Designing a minibinder against a Paenibacillus universal stress protein

A lone phenylalanine sits at the start of this universal stress protein from Paenibacillus, beside a helix and the final strand of the chain. Together they form part of the site for a 66-residue minibinder. Every structure and every effect on binding described here is computed, and none is measured.

Target sequence: MFTRILVAYDGSELSQRALAKAKELAGESNAKLDVVHVLHHPVVVIGEAVVSPPRSYEEEYIQHAQSLIDQAKREIAGLPEAKASLLQGQPADSVLDYAGEIGADLIVIGSRGLSGLNEWVLGSVSHHVVQHARIPVLVIK

Starting binder: MTKAILKLLEIYRELAENGDVEAVAQDEDDGLYVFIHEDVSESRVISEVEVNGRRYRVRPIKIPRQ

Predicted complex (target, then binder):
Amino acid sequence: MFTRILVAYDGSELSQRALAKAKELAGESNAKLDVVHVLHHPVVVIGEAVVSPPRSYEEEYIQHAQSLIDQAKREIAGLPEAKASLLQGQPADSVLDYAGEIGADLIVIGSRGLSGLNEWVLGSVSHHVVQHARIPVLVIK
Amino acid sequence: MTKAILKLLEIYRELAENGDVEAVAQDEDDGLYVFIHEDVSESRVISEVEVNGRRYRVRPIKIPRQ
């Protein structure tokens, strides 16, 4: 029986389907559900310095990330043991690290699928998660 | 279908230490799949799960190692 499910969310159609499936699994298992979005800031390196983008670009990225978290919060509002969190860092590594930190026993993540051929193509984040996770992974197409 | 996915994931969790199955997957048509490495024989993985007398086919998808 699963007790704590982590789902990666970026607002895409596939991640929305992944969240919907994770909600179903959490409900059936009486599991806790954590939804995460990973904000990956663009940075510029000039010599040895790491330079953030102009302030207006950074504010836009943060506002968008917050809107995704607000959207996720609305989607999980009916689940008593669910929360949504914003992380910063490399997407796949952040998901894997956070799963370990919270003691998740299942990761749910969307894939990048090919239509019309029943062939599976994993995006770079989902591929990395599948290859490196030490707990079960459910991929949603 | 939710119970079939959970049963497959529980079977996968029990067998994951063998390295045979990397992930479970579901497509938009409720098809069930398992990801396995190219060098893993398809005969080593289950091809169906049964929940409440109903059988659900499970198809392997091979993925390359890094």

The binder's first helix lies against target F2, L25 and L106, while its first strand pairs through backbone hydrogen bonds with target V137, V139 and K141. Each candidate is made from, and compared with, the best design so far, called the template. Replacements always refer to the binder.

What happens with R13->D, E22->W, Q26->F and F35->Y together? The candidate comes out about level in the prediction, and the template stays. In the binder's helix, D13 gives up arginine's salt bridge to target D105 and its contacts with M1, F2 and P136. On the strand, W22 rests against target V130 and Q131, which glutamate only grazed, and F26 trades a hydrogen bond to target K21 for packing against K21 and I140. Y35 loses target W120. The new aromatic packing may offset the losses.

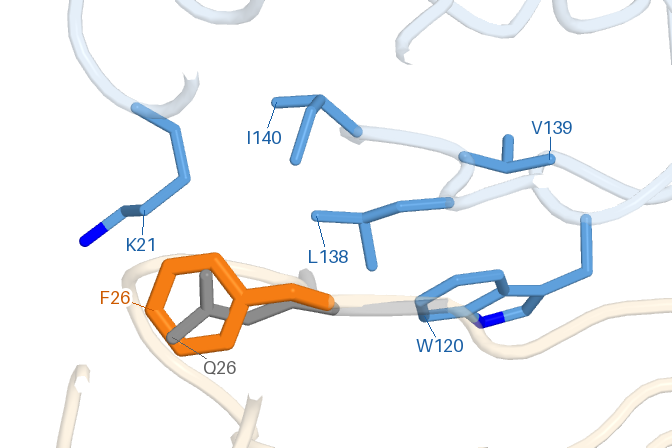
Q26->F beside target K21, V139 and I140, with the old side chain gray, the new one orange and target residues blue. Dashes in these pictures mark polar contacts in a single prediction; the text counts only contacts that most of the models share.

How does a candidate with L6->E, E10->A, E28->V and Q66->Y fare? It is predicted to bind much more weakly. Binder L6 lies against target F2, L25 and E28, whereas glutamate scarcely reaches that surface and brings a negative charge near the target's E28. A10 loses target M1 and F2. V28 keeps its backbone bond to target K141, and Y66 shifts the tail's contact from target Q131 to H127. The loosened helix is the likeliest cause.

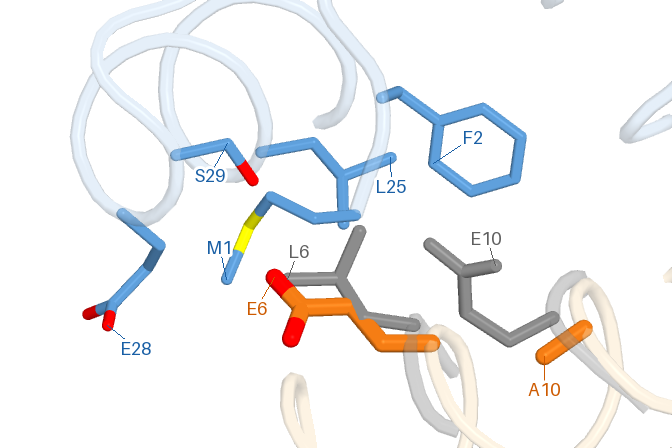
L6->E and E10->A near target M1, F2, L25 and E28.

What does L9->D do on its own? This candidate falls far behind in the prediction, with no reliable placement on the target. Leucine sits in the binder's helix against target F2 and L106. Aspartate is shorter and charged, and taking it out of water into this greasy patch is probably too costly.

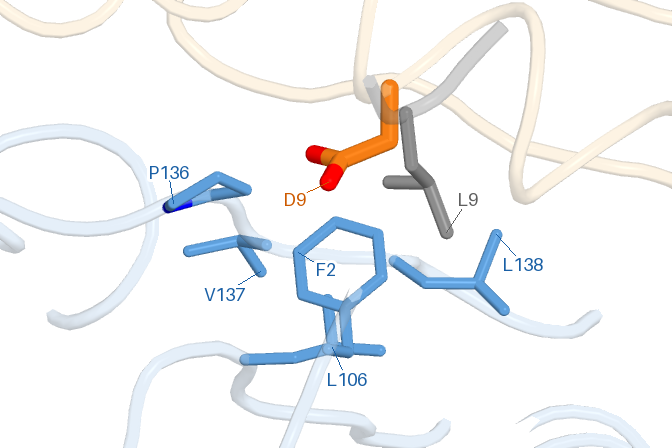
L9->D, laid onto the template's pose, near target F2, L106 and P136.

What about L9->Y, combined with E22->R, D27->S and F35->Y? Predicted binding is far weaker, and the model cannot settle on a complex. Tyrosine may be too bulky for leucine's place against target F2 and L106. However, binder D27 and F35 both touch target W120 in the template, and position 22 reverses its charge, so the cause cannot be singled out.

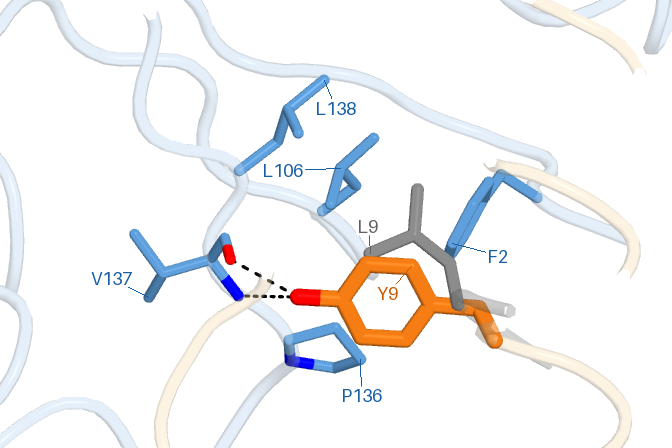
L9->Y among target F2, L106, P136 and L138.

Where do L6->N, R13->K and D27->Y leave the design? They put it far behind in the prediction. Of leucine's partners, N6 keeps only target L25. K13 keeps target P136 but loses M1, F2 and the D105 salt bridge, while Y27 still touches target W120 and K141. Since the earlier candidate with D13 stayed level, a polar side chain at position 6 is a stronger suspect than the lost salt bridge.

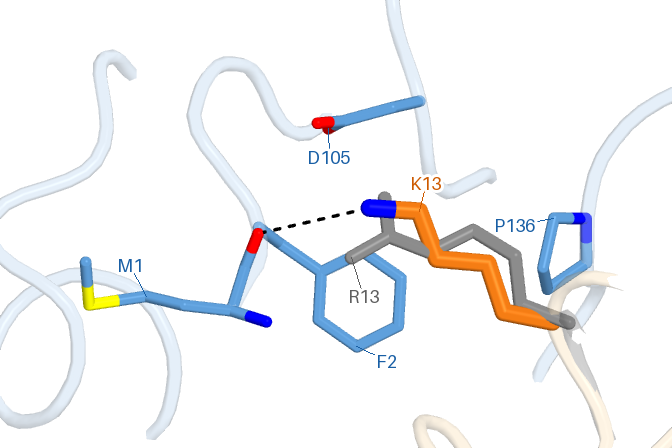
R13->K near target M1, F2, D105 and P136.

Does K3->R alter anything? The candidate is predicted to bind about as tightly as the template, which stays. From the start of the binder's helix, both side chains lie along target E28 and form a salt bridge with it. Either long, positively charged residue seems to serve.

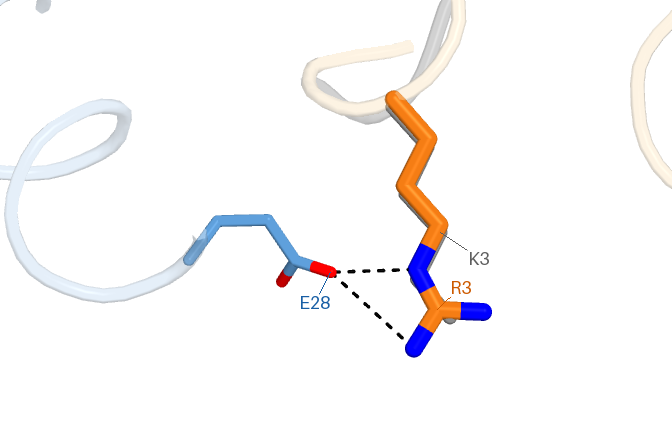
K3->R next to target E28.

What is the effect of R65->H in the binder's tail? The candidate comes out ahead in the prediction and becomes the template. Arginine only brushes target Q131, and histidine has no consistent partner on the target. The gain belongs to this replacement, but the contacts do not explain it.

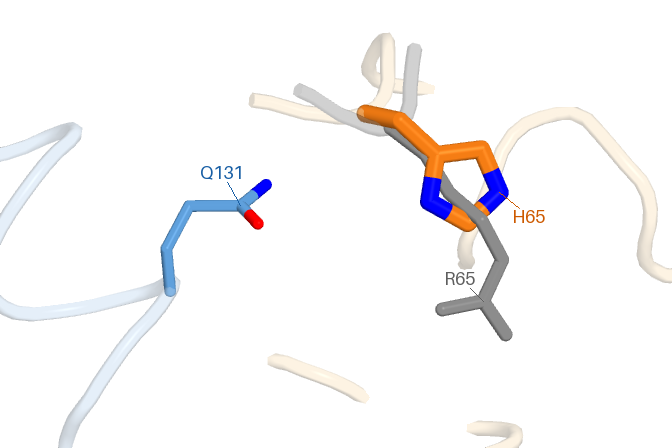
R65->H near target Q131.

How do R13->K, A23->S and V24->I work together? The candidate is predicted to bind far more weakly. K13 retains target F2 and P136 but loses the bonds to M1 and D105. On the strand, S23 still meets target V130 and V137, and I24 preserves both the backbone pairing and the contact with target L138. Serine's hydroxyl may sit poorly between the nonpolar valines, although the contacts hardly show it.

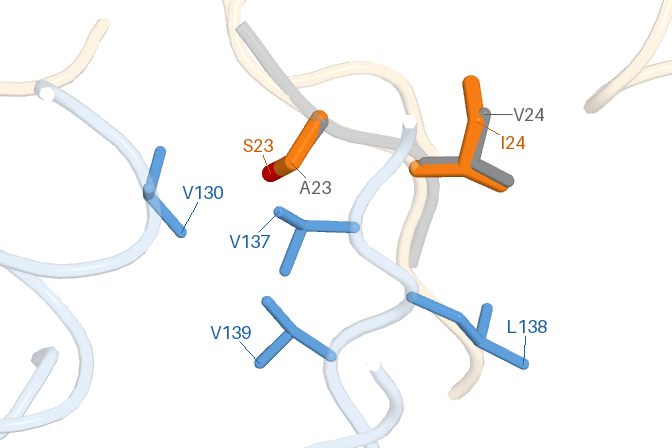
V24->I and A23->S against target V130, V137, L138 and V139.

What follows from K3->E, I5->S and L6->A, all in the first helix? The design drops far behind in the prediction. E3 loses the salt bridge to target E28, which now carries the same charge. S5 gives up isoleucine's contacts with target K21, L25 and L138, and A6 barely reaches target F2 and L25. Losing both nonpolar bulk and a charge pair probably unseats this end of the helix.

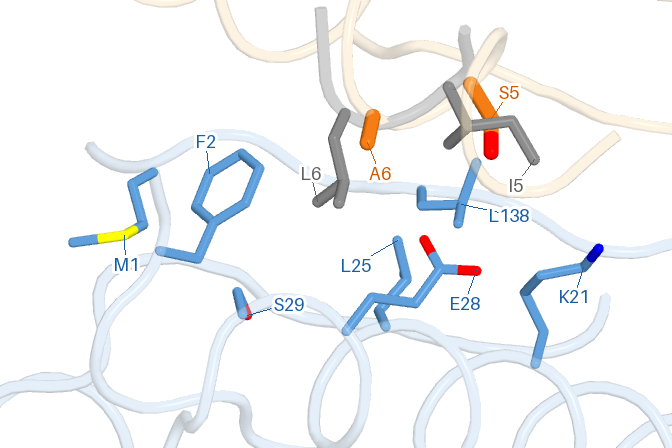
L6->A and I5->S facing target F2, K21, L25 and L138.

What does the prediction make of E10->D, D27->N, F35->Q and I63->N? It places the candidate far behind. D10 only skims target M1 and F2, as glutamate does in this template. N27 loses target W120, and Q35 gives up phenylalanine's packing against target W120, L122 and V139. N63, like isoleucine, makes only glancing contact. Binder E28 gains a salt bridge to target R17, but that apparently cannot make up for the lost nonpolar packing.

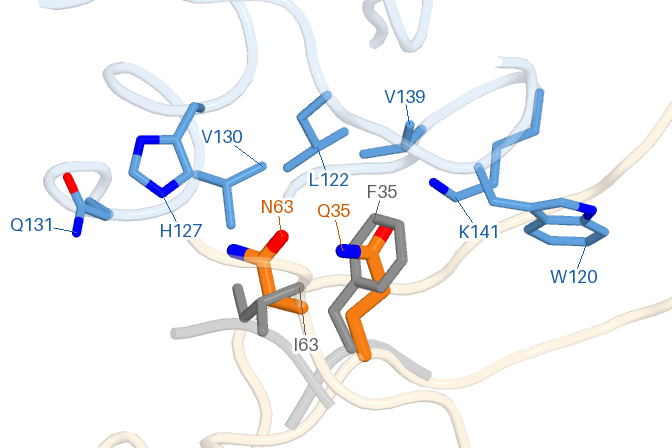
F35->Q and I63->N near target W120, L122, H127 and V139.

What comes of A16->F, E22->Y and A25->G? This candidate is predicted to bind more tightly, and all three replacements enter the template. In the helix, F16 reaches target I135 and P136, where alanine had no steady contact. On the strand, Y22 lies against target V130 and Q131, much as tryptophan did. G25 weakens contact with target W120 and V139, and binder R13 lets go of target M1 and P136. The added rings plausibly outweigh these losses, though neither is tested alone.

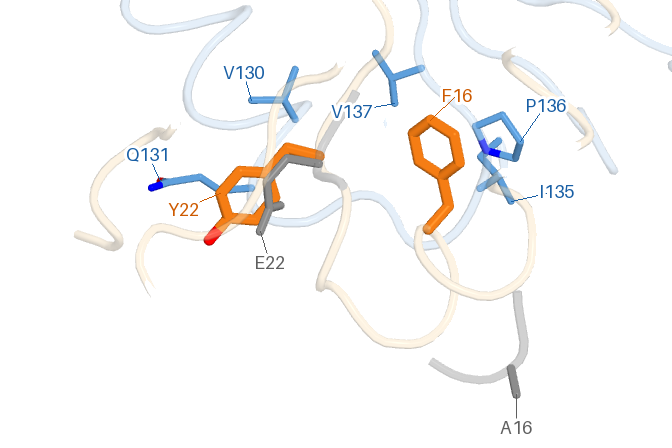
E22->Y and A16->F beside target V130, Q131, I135 and P136.

How does the design respond to L9->V, E17->H, Y22->I and D27->G? Its predicted binding is much weaker. The shorter V9 touches target F2 and P136 but misses L106. I22 keeps target V130 and loses Q131, G27 barely meets target W120 and K141, and H17 drops a faint contact with target R134. Binder F16 also slips off target I135. Smaller side chains seem to leave several patches underfilled at once.

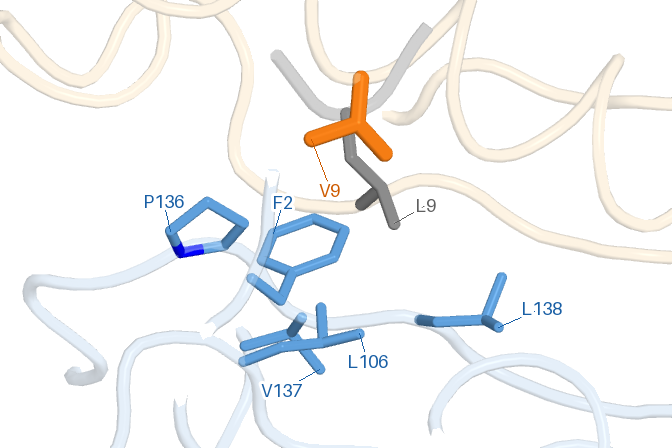
L9->V among target F2, L106, P136 and L138.

Where does a candidate with T2->Y, R13->Y, F16->I and P64->L land? It lands far behind in the prediction. Y2 adds contacts with target F2 and S29 but loses threonine's hydrogen bond to target E24, and binder K3 loses its salt bridge. Y13 leaves target F2, I16 leaves target I135 and P136, and L64 only grazes the target. The helix thus loses contacts at both ends, which may explain the drop.

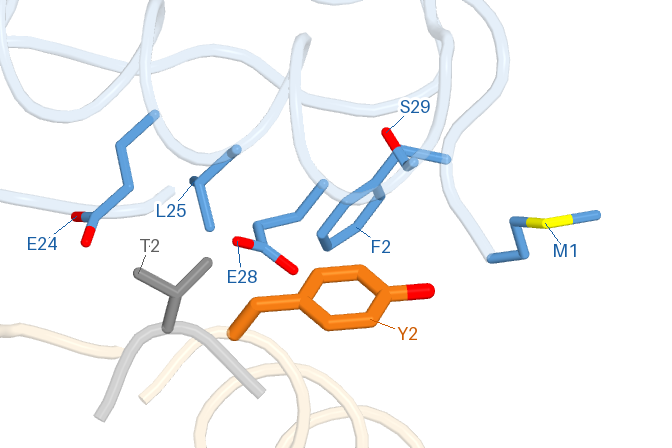
T2->Y near target F2, E24, L25, E28 and S29.

What happens when L9->M joins Q26->R, D27->S and Y33->D? The candidate is predicted to bind far more weakly and has no dependable bound position. Methionine is nonpolar but shaped differently from the leucine against target F2 and L106. R26 could bring positive charge near target K21, and positions 27 and 33 both lose side chains that touched target W120. Any of these could contribute.

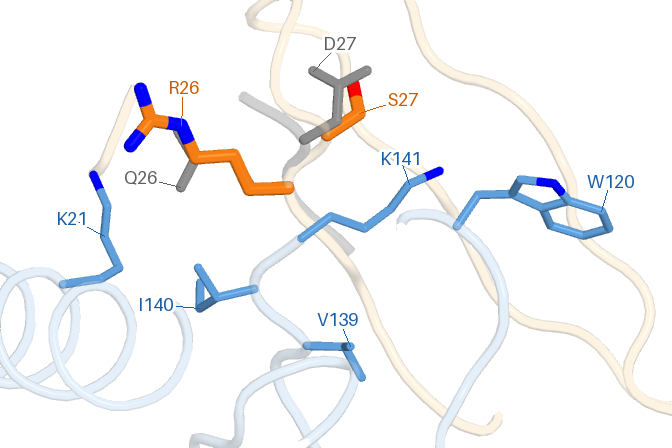
Q26->R and D27->S near target K21, W120 and K141.

What do V24->I, G25->L, F35->L and H37->N bring? The candidate comes out ahead in the prediction, and the template takes all four. I24 keeps the strand pairing and target L138. L25 on the binder packs against target V139 and K141, which glycine has no side chain to do, and L35 switches from target W120 to L122. Position 37 has no steady contact either way. Binder I63 and P64 also engage target H127. Fuller packing beside the strand is a plausible reason, and I24 alone now looks an unlikely cause of the earlier drop with K13 and S23.

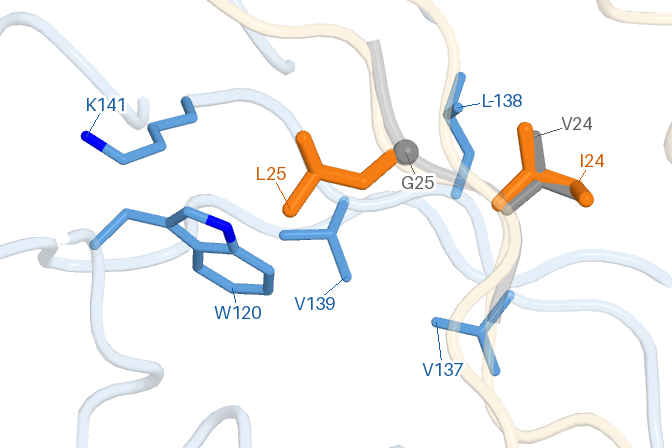
V24->I and G25->L along target V137, L138, V139 and K141.

What difference does the hydroxyl added by F16->Y make? The candidate is predicted to bind more weakly. Both rings rest on target I135 and P136, so the contacts do not account for the change. The polar group may lose water in this nonpolar spot without finding a hydrogen-bond partner.

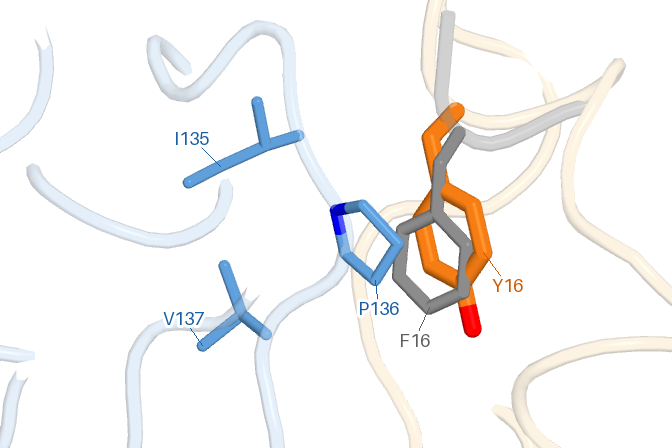
F16->Y beside target I135, P136 and V137.

How does A23->I play out on the paired strand? It comes out far behind in the prediction. Alanine fits against target V130 and V137, while isoleucine meets V130 and V139. Binder Y22 loses target V130 and Q131, and binder E28 loses its backbone bond to target K141. Although binder R13 regains its salt bridge to target D105, the extra bulk appears to push the strand out of place.

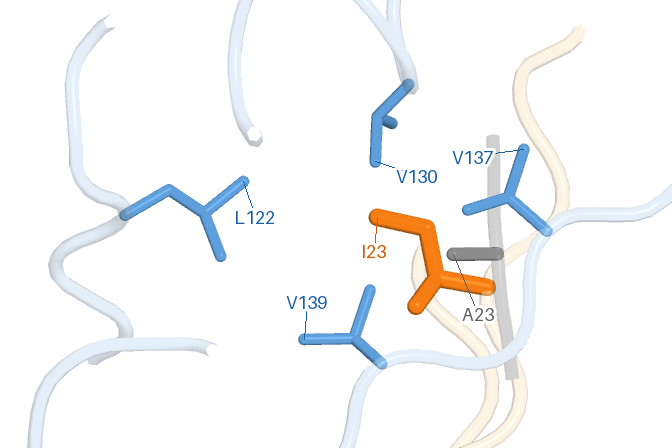
A23->I among target L122, V130, V137 and V139.

What results from T2->S, L9->H, E17->L and P64->D? Predicted binding is far weaker, with no trustworthy arrangement of the complex. In the template, T2 bonds to target E24, P64 bonds through its backbone to target H127, and E17 only brushes target R134. Histidine puts a polar ring where leucine meets target F2, L106 and P136. That is the leading suspect, given the other variants at position 9, but it is not isolated.

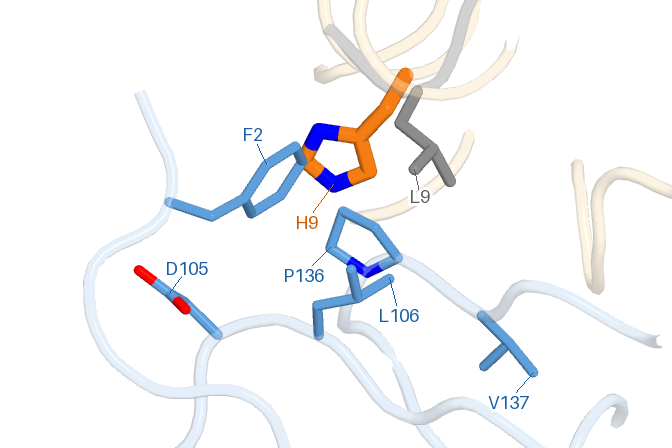
L9->H, laid onto the template's pose, near target F2, L106 and P136.

What does E28->P do in the loop after the binder's first strand? The candidate is about even in the prediction, so the template stays. Proline has no backbone NH to donate, and the hydrogen bond to target K141 disappears. Binder D27 gains a salt bridge with that lysine, which may compensate.

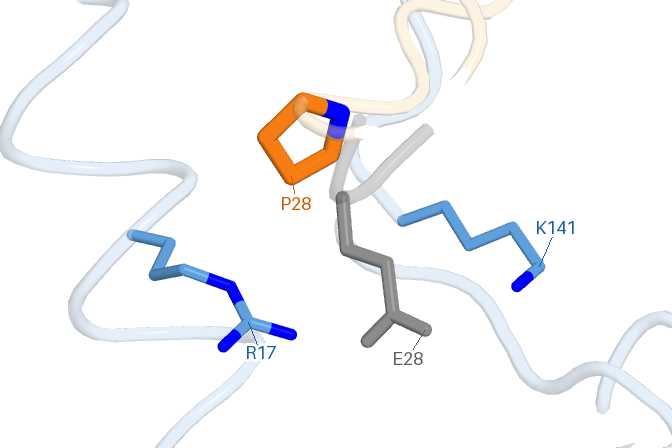
E28->P near target R17 and K141.

The best design carries A16->F, E22->Y, V24->I, A25->L (by way of glycine), F35->L, H37->N and R65->H. It is predicted to bind far more tightly than the starting binder, with a confidently modelled interface.

Final binder: MTKAILKLLEIYRELFENGDVYAILQDEDDGLYVLINEDVSESRVISEVEVNGRRYRVRPIKIPHQ

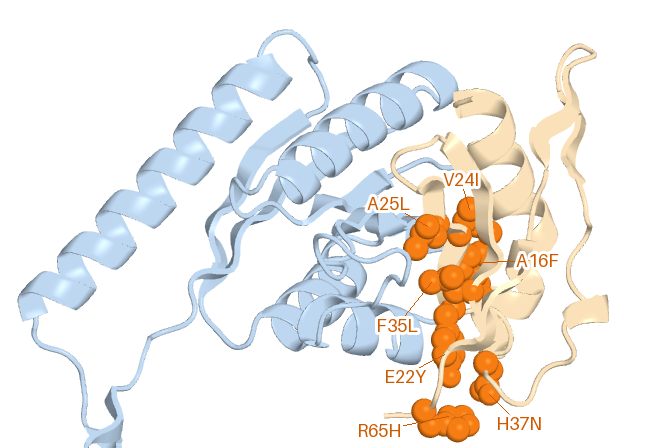
The final complex, with the target pale blue, the binder pale orange and side chains that differ from the start as orange spheres.

The predictions favor a binder that lays a nonpolar helix face on target F2, L25, L106 and L138. Binder I5, L6 and especially L9 provide it, and every candidate that changes one of them falls far behind, though only L9->D is tested alone. Position 16 favors phenylalanine over tyrosine against target I135 and P136. Lysine or arginine at position 3 suits target E28, while the salt bridge to target D105 appears dispensable.

They also favor a strand paired through binder positions 24 and 26 with target V137, V139 and K141. It does best with a small alanine at 23, an aromatic ring at 22 against target V130 and Q131, and nonpolar side chains at 24, 25 and nearby 35, though support for the last four comes from combined replacements. Histidine is favored over arginine at 65 for reasons the contacts leave open. The changes to avoid are polar or shortened side chains at 5, 6 and 9, added bulk at 23, and probably negative charge facing target E28.